A tyrosine on a beta strand lies amid the binding site on this Fe-S metabolism associated domain-containing protein from Dysgonomonas, with a largely hydrophobic patch and an open strand edge nearby. Every structure and outcome described here came from computational prediction, and none was measured.

The target sequence was: MTLQEKQTEFIELFNSLESWTDRFQFLIDIGSGLDGLPEVMKCTLTQITSCNSRTFFYPSVFDGIVHIRGWSNSAIMSGLIAMLQMIFNGCQVDEIWEAKILNTIDFHLRTDLINNLTEQRKSGLLEMINRVIRL

The starting minibinder, 80 residues long, was: MRFRNYPEGDEVMTEEEAKQFAEFLVAEGLLTREELEKADIIPLKKTADEQVIKVEAGDRVFKITVKGGVIRLKELKNEQ

In silico complex, binder last:
């Protein structure tokens, strides 16, 4: 699936949930399935500094393929990391460069997440998205 | 694990910093722990905003670039 197809699929799935209670529970559920992050990767280089929780996040590229890893002590931040994995993992890095140029990464607006997170969680999400688009 | 510090770049990278960057190879499944323990770790660059190492593990060579929370991993086909 392309990046844009994965983004659309996530938006449609998320928006099909009836209430913000269900939407946050969905994020918590997918966040509970995150693989652990080795302790050595929980460091200042990977830290998300705009949120109050202990949150570590990095996008990486190997052989043109994107891989998102992260960990947080916050259930909601863990869910946001897992959401980014659902959208970006396995994408060609060229797809991200194109989406940045065309300004087509907008799932956080089209799901209305930007208006339903606390300010520090919103800042953390935006910092994580910014790291992805700088790949 | 061996460290070969070169005088290139703005600053000298410590052994602990170089070890931390090399761990990205294990975290991403490109090397096993055992392979990393036998590897040569060679700092190439350290500036205020960019750090680069090379890791030689047997006949495989990797370059790790760390900048602004973004990790770029590349296997080099250095052959000669």
């Amino acid at each position: 699936m392309t990046l844009q197809e994965k983004q659309t699929e996530f938006i449609e799935l998320f928006n099909s949930l009836e209430s913000w209670t269900d939407r946050f529970q969905f994020l918590i559920d997918i966040g509970s399935g995150l693989d652990g992050l080795p302790e050595v990767m929980k460091c200042t280089l990977t830290q998300i500094t705009s949120c109050n929780s202990r949150t570590f996040f990095y996008p990486s590229v190997f052989d043109g393929i994107v891989h998102i890893r992260g960990w947080s002590n916050s259930a909601i931040m863990s869910g946001l990391i897992a959401m980014l994995q659902m959208i970006f993992n396995g994408c060609q890095v060229d797809e991200i460069w194109e989406a940045k140029i065309l300004n087509t990464i907008d799932f956080h607006l089209r799901t209305d997440l930007i208006n339903n997170l606390t300010e520090q969680r919103k800042s953390g999400l935006l910092e994580m998205i910014n790291r992805v688009i700088r790949l | 694990m061996r460290f070969r510090n070169y005088p290139e770049g703005d600053e000298v990278m410590t052994e602990e910093e170089a070890k931390q960057f090399a761990e990205f190879l294990v975290a991403e499944g490109l090397l096993t722990r055992e392979e990393l323990e036998k590897a040569d770790i060679i700092p190439l660059k350290k500036t205020a905003d960019e750090q680069v190492i090379k890791v030689e593990a047997g006949d495989r060579v990797f370059k790790i670039t760390v900048k602004g929370g973004v990790i770029r991993l590349k296997e080099l086909k250095n052959e000669q």

In the starting model, the binder's first helix laid Phe24 against that tyrosine, Tyr58, and against target Met41 and Thr46. Binder Glu28 hydrogen-bonded to target Tyr58 and His67 and formed a salt bridge with Arg69. On the binder's fifth strand, Ile71 and Leu73 paired with the target backbone around Pro59 and Val61. Each variant was built on the best design so far, the incumbent, and judged against it.

The first variant swapped glutamate 23 to aspartate and leucine 73 to phenylalanine, and was predicted to be damaging. Binder position 23 still touched target Val40. The new ring at 73 kept target Phe62 and reached Ser60, but the backbone hydrogen bond to Val61 disappeared, as did binder Glu28's bond to target His67. Neither swap could be blamed alone.

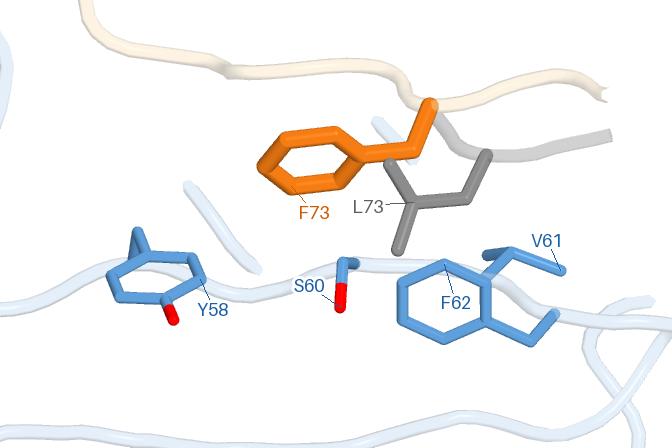
Leucine 73 to phenylalanine, with the old side chain gray, the new one orange, and target Tyr58, Ser60, Val61 and Phe62 blue. Only one of the repeated predictions is pictured each time, with dashes for its possible hydrogen bonds; the text goes by what most predictions agree on, which may be fewer bonds.

Swapping phenylalanine 24 to tyrosine was predicted to be severely damaging. The original ring had nestled among target Met41, Thr46 and Tyr58, whereas the variant could not be placed reliably. The added hydroxyl may have found neither room nor a hydrogen-bonding partner there.

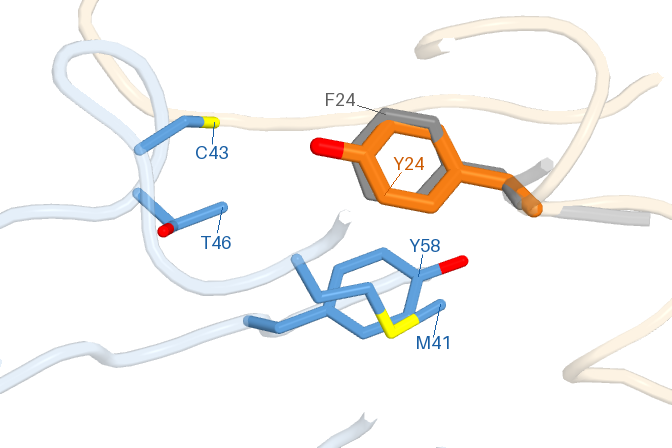
Phenylalanine 24 to tyrosine, beside target Met41, Cys43, Thr46 and Tyr58.

For glycine 69 to tryptophan, the predicted effect was severely damaging. This binder loop glycine had only grazed target Leu45, Phe57, Tyr58, Pro59 and Arg131, and no trustworthy complex emerged without it. The loop probably lacked space for a large side chain, or needed a backbone shape that glycine adopts easily.

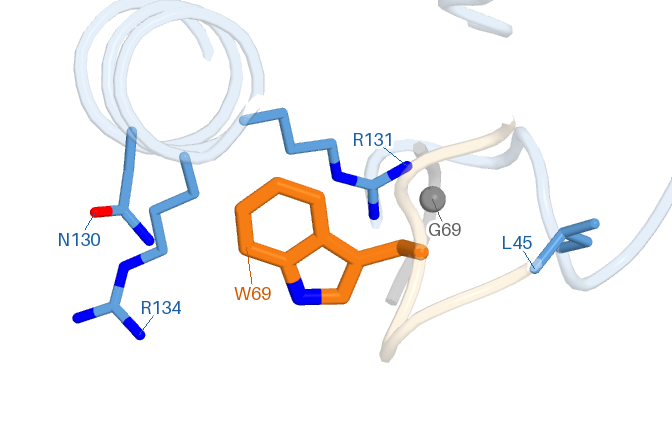
Glycine 69 to tryptophan, with target Leu45, Asn130, Arg131 and Arg134.

Changing glutamate 28 to aspartate was predicted to be damaging. The shorter acid still bonded to target Tyr58 but lost His67 and Arg69, and binder Ile71 lost its backbone bonds to target Pro59 and Val61. Since the charge was unchanged, reach seemed to be what mattered.

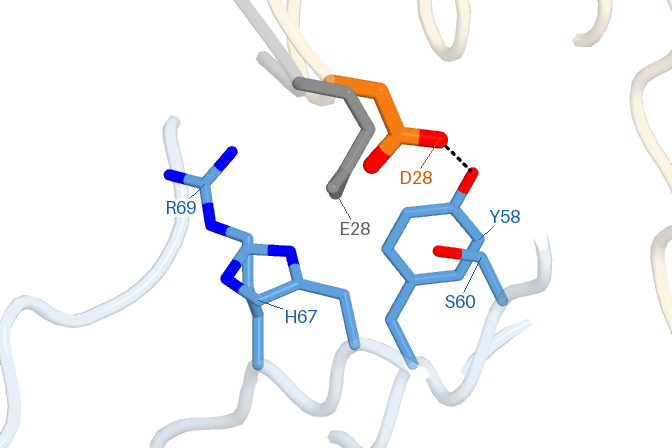
Glutamate 28 to aspartate, among target Tyr58, Ser60, His67 and Arg69.

The swap of glutamate 75 to isoleucine came out as damaging in the prediction. The glutamate, on the binder's fifth strand, had rested against target Phe62. Isoleucine might seem a natural partner for that ring, but the modelled placement was too uncertain for contacts to explain the loss.

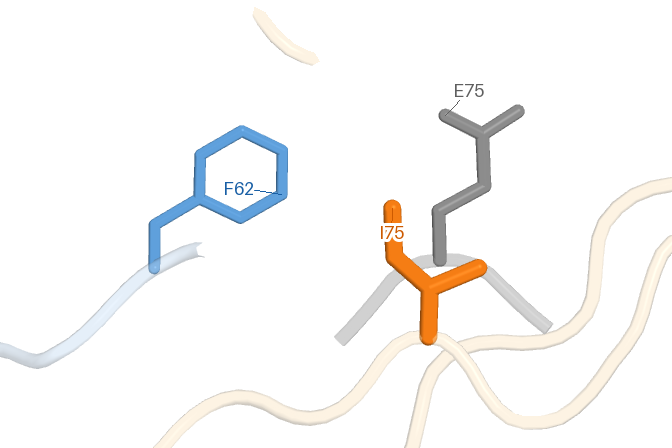
Glutamate 75 to isoleucine, next to target Phe62.

A variant combining glutamate 23 to aspartate with glycine 68 to arginine was predicted to be damaging. Binder Asp23 kept the contact with target Val40. Position 68 lost its backbone hydrogen bond to target Arg134 and brought a positive charge close to that arginine. Repulsion was a plausible cause, although the aspartate was never tested alone.

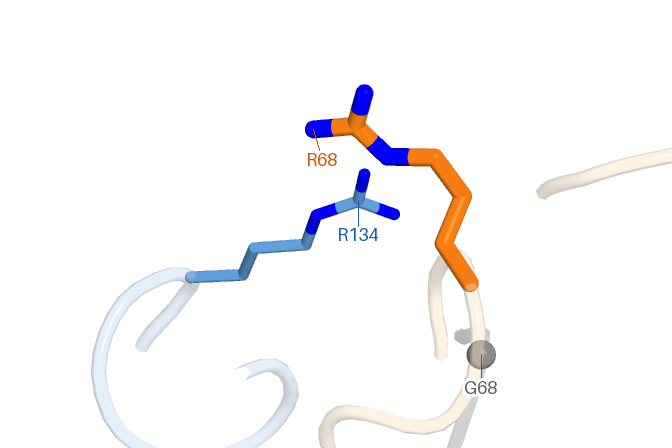
Glycine 68 to arginine, near target Arg134.

Swapping glutamine 20 to isoleucine was predicted to be strongly advantageous, and this variant became the incumbent. The glutamine had leaned on target Val40, yet the isoleucine only brushed Val40, Met41 and Cys43, so direct packing hardly explained the gain. Farther along the helix, binder Glu28 gained packing against target Tyr58 and His67, suggesting that the helix had settled more favorably.

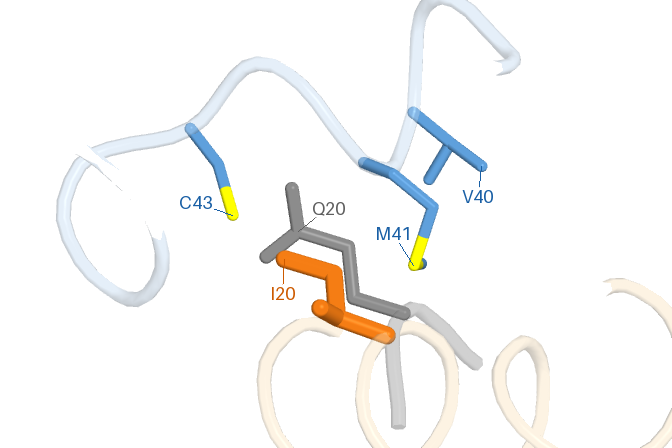
Glutamine 20 to isoleucine, with target Val40, Met41 and Cys43.

Together, arginine 33 to glutamine and glutamate 75 to arginine were predicted to be tolerated, with no gain to carry forward. Position 33, on the binder's second helix, had no consistent target contact in either form, and Arg75 still lay against target Phe62. Contacts from binder Glu23 to target Met41 and binder Phe24 to target Leu45 dropped away without evident cost.

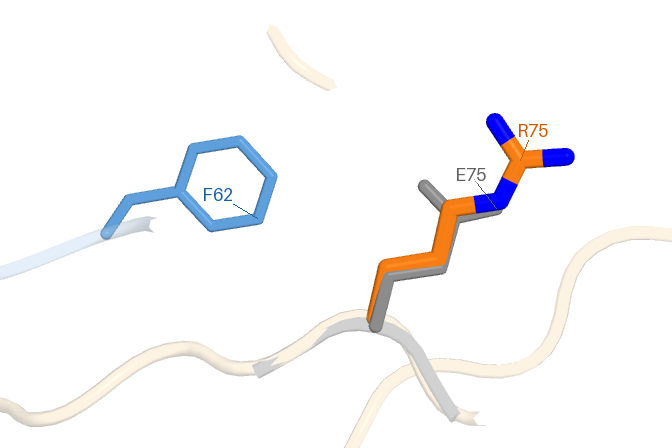
Glutamate 75 to arginine, beside target Phe62.

Leucine 73 to isoleucine was predicted to be neutral, and the incumbent stood. Both residues made the backbone bond to target Val61 and touched Phe62. Isoleucine suits beta strands and matches leucine in size, which probably made the two interchangeable here.

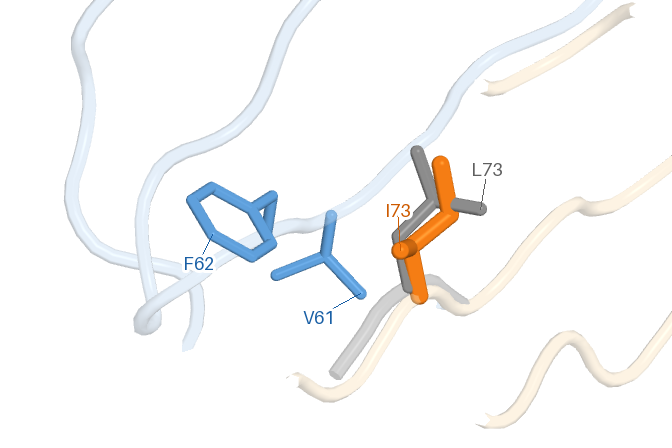
Leucine 73 to isoleucine, against target Val61 and Phe62.

On its own, glutamate 75 to arginine was predicted to be tolerated, leaving the incumbent in place. Contact with target Phe62 survived the charge reversal. Given the earlier isoleucine result, this position seemed to prefer a long, flexible side chain with a polar tip of either sign.

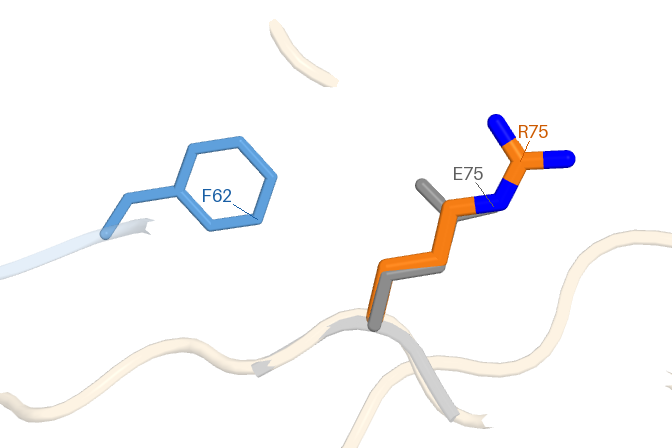
The single swap of glutamate 75 to arginine, with target Phe62.

Pairing phenylalanine 21 to isoleucine with alanine 27 to threonine was predicted to be advantageous, and both joined Ile20 in the incumbent. Binder Thr27 kept the alanine's contact with target Met41 and its backbone bond to Arg69, while also reaching Pro38. Meanwhile, binder position 21 nearly let go of target Leu45, and binder Phe24 lost its contact there. The added packing may have outweighed those losses, but neither swap was isolated.

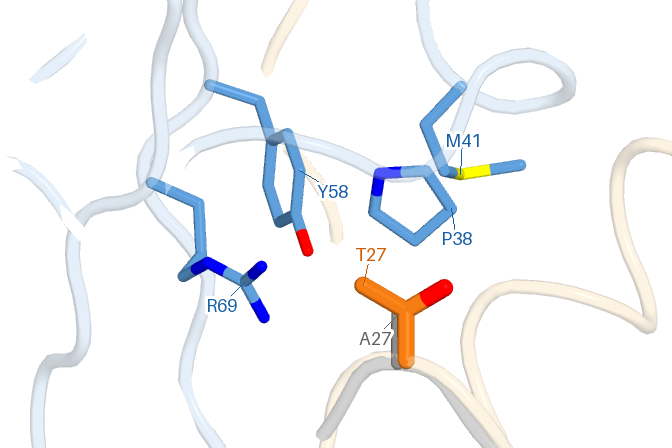
Alanine 27 to threonine, among target Pro38, Met41, Tyr58 and Arg69.

With glycine 68 to glutamate, the prediction was essentially unchanged, and the swap was not kept. The glutamate preserved the backbone bond to target Arg134 and added a salt bridge to it. Surface ion pairs often barely repay the cost of shedding water and fixing a side chain, which may be why this one brought nothing.

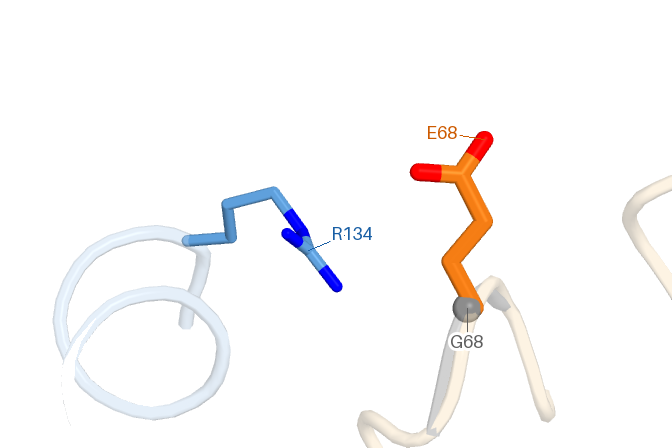
Glycine 68 to glutamate, near target Arg134.

Methionine 1 to valine was predicted to be tolerated but did not displace the incumbent. Neither residue at the binder's amino terminus engaged the target in any lasting way.

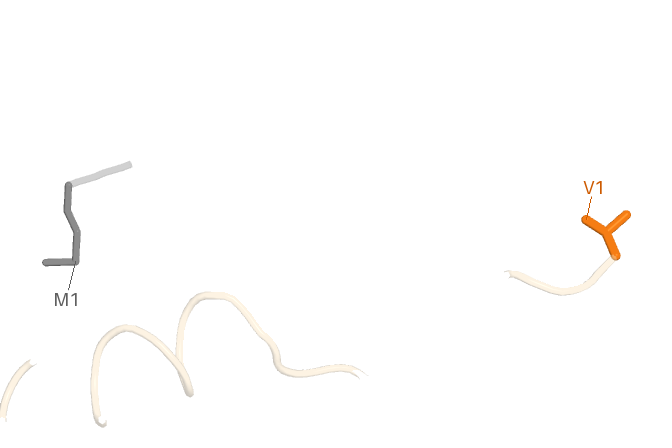
Methionine 1 to valine, with the old binder laid onto the new pose and no target residue close enough to draw.

Changing phenylalanine 24 to leucine was predicted to be damaging. Leucine held target Met41 and Tyr58 but missed Thr46. Binder Thr27 also lost target Met41, and binder Glu28 lost its bond to target Ser60 and its packing against His67. New contacts with target Val40 and Arg69, including a salt bridge, did not compensate. The smaller side chain apparently seated the helix less well than the flat ring.

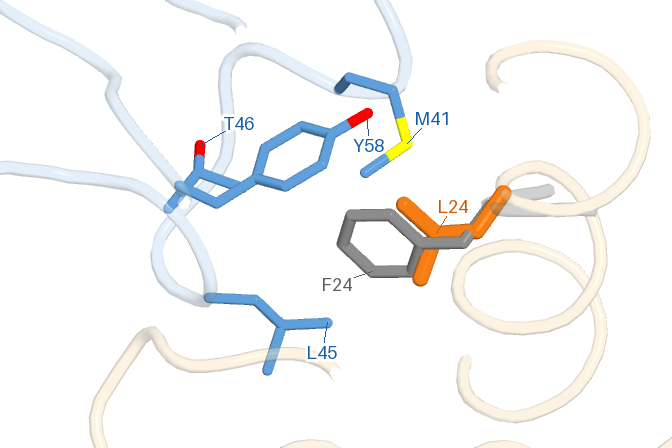
Phenylalanine 24 to leucine, with target Met41, Leu45, Thr46 and Tyr58.

The combination of leucine 30 to lysine and leucine 73 to phenylalanine was predicted to be damaging. Both positions still touched target Phe62, now joined by the binder's own Phe62. Binder Phe73 reached target Ser60 and this time kept the backbone bond to Val61. However, binder Glu28 lost its bond to target Ser60, and binder Val70 and Arg72 lost packing against target Arg134 and Val61, respectively. Both variants carrying Phe73 thus disturbed Glu28, hinting at crowding, though each included another swap.

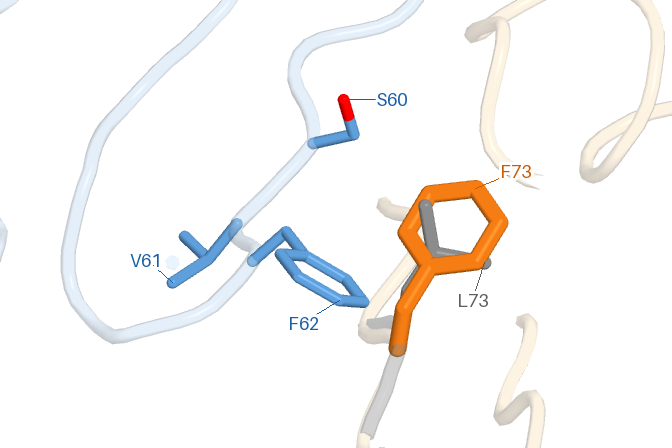
Leucine 73 to phenylalanine, beside target Ser60, Val61 and Phe62.

Swapping phenylalanine 24 to leucine along with glycine 69 to leucine was predicted to be severely damaging. The ring's packing against target Met41, Thr46 and Tyr58 and the glycine's light touches gave way to a complex too uncertain to interpret. Leu24 alone had done less harm, so bulk at binder position 69 probably added to the damage, in keeping with the tryptophan result.

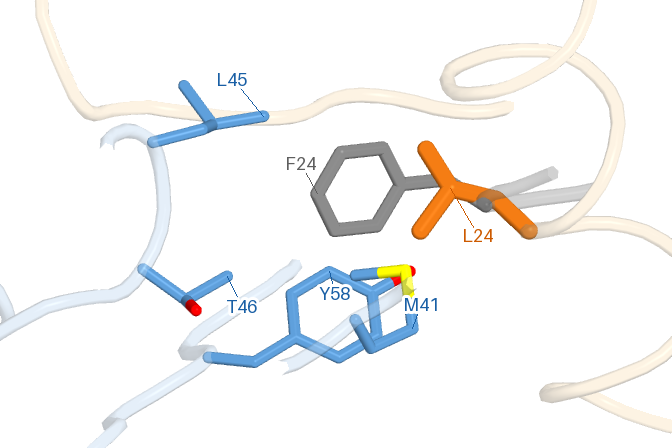
Phenylalanine 24 to leucine in the double variant, with target Met41, Leu45, Thr46 and Tyr58.

The best design overall carried glutamine 20 to isoleucine, phenylalanine 21 to isoleucine and alanine 27 to threonine. It was predicted to be far better than the start, with a confidently modelled interface.

Its sequence was: MRFRNYPEGDEVMTEEEAKIIAEFLVTEGLLTREELEKADIIPLKKTADEQVIKVEAGDRVFKITVKGGVIRLKELKNEQ

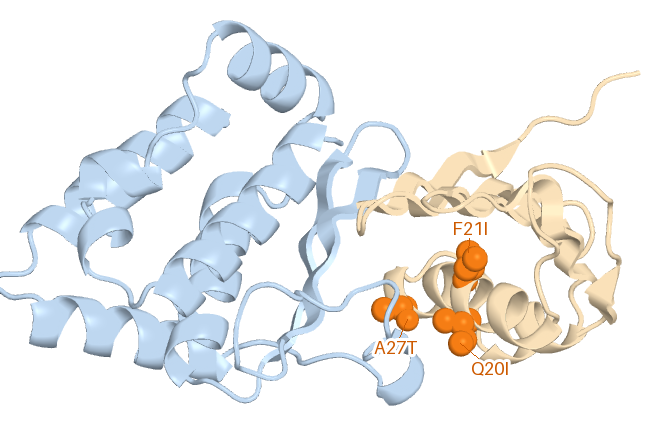
The whole final complex, with the target pale blue, the binder pale orange, and side chains that differ from the start as orange spheres.

Against this target, the predictions favored a helix over the Val40, Met41 and Tyr58 surface, together with a strand paired to Pro59 and Val61. On the binder's helix, they preferred phenylalanine at 24 and a glutamate at 28, long enough to reach target Tyr58, Ser60 and His67. Isoleucine at 20 gave the largest gain despite scant direct contact, and Ile21 with Thr27 helped as a pair. On the binder's strand, Ile71 and Leu73 supplied the backbone pairing, with leucine or isoleucine suiting 73 and glutamate or arginine suiting 75, both beside target Phe62. Binder Val66, Val70 and Arg72 also made contacts but were never varied.

The predictions argued against tyrosine or leucine at binder position 24, a shorter acid at 28, bulk in place of Gly69, and isoleucine at 75. Less certainly, because these came with other swaps, they also disfavored an aromatic ring at 73 and a positive charge at 68, facing target Arg134.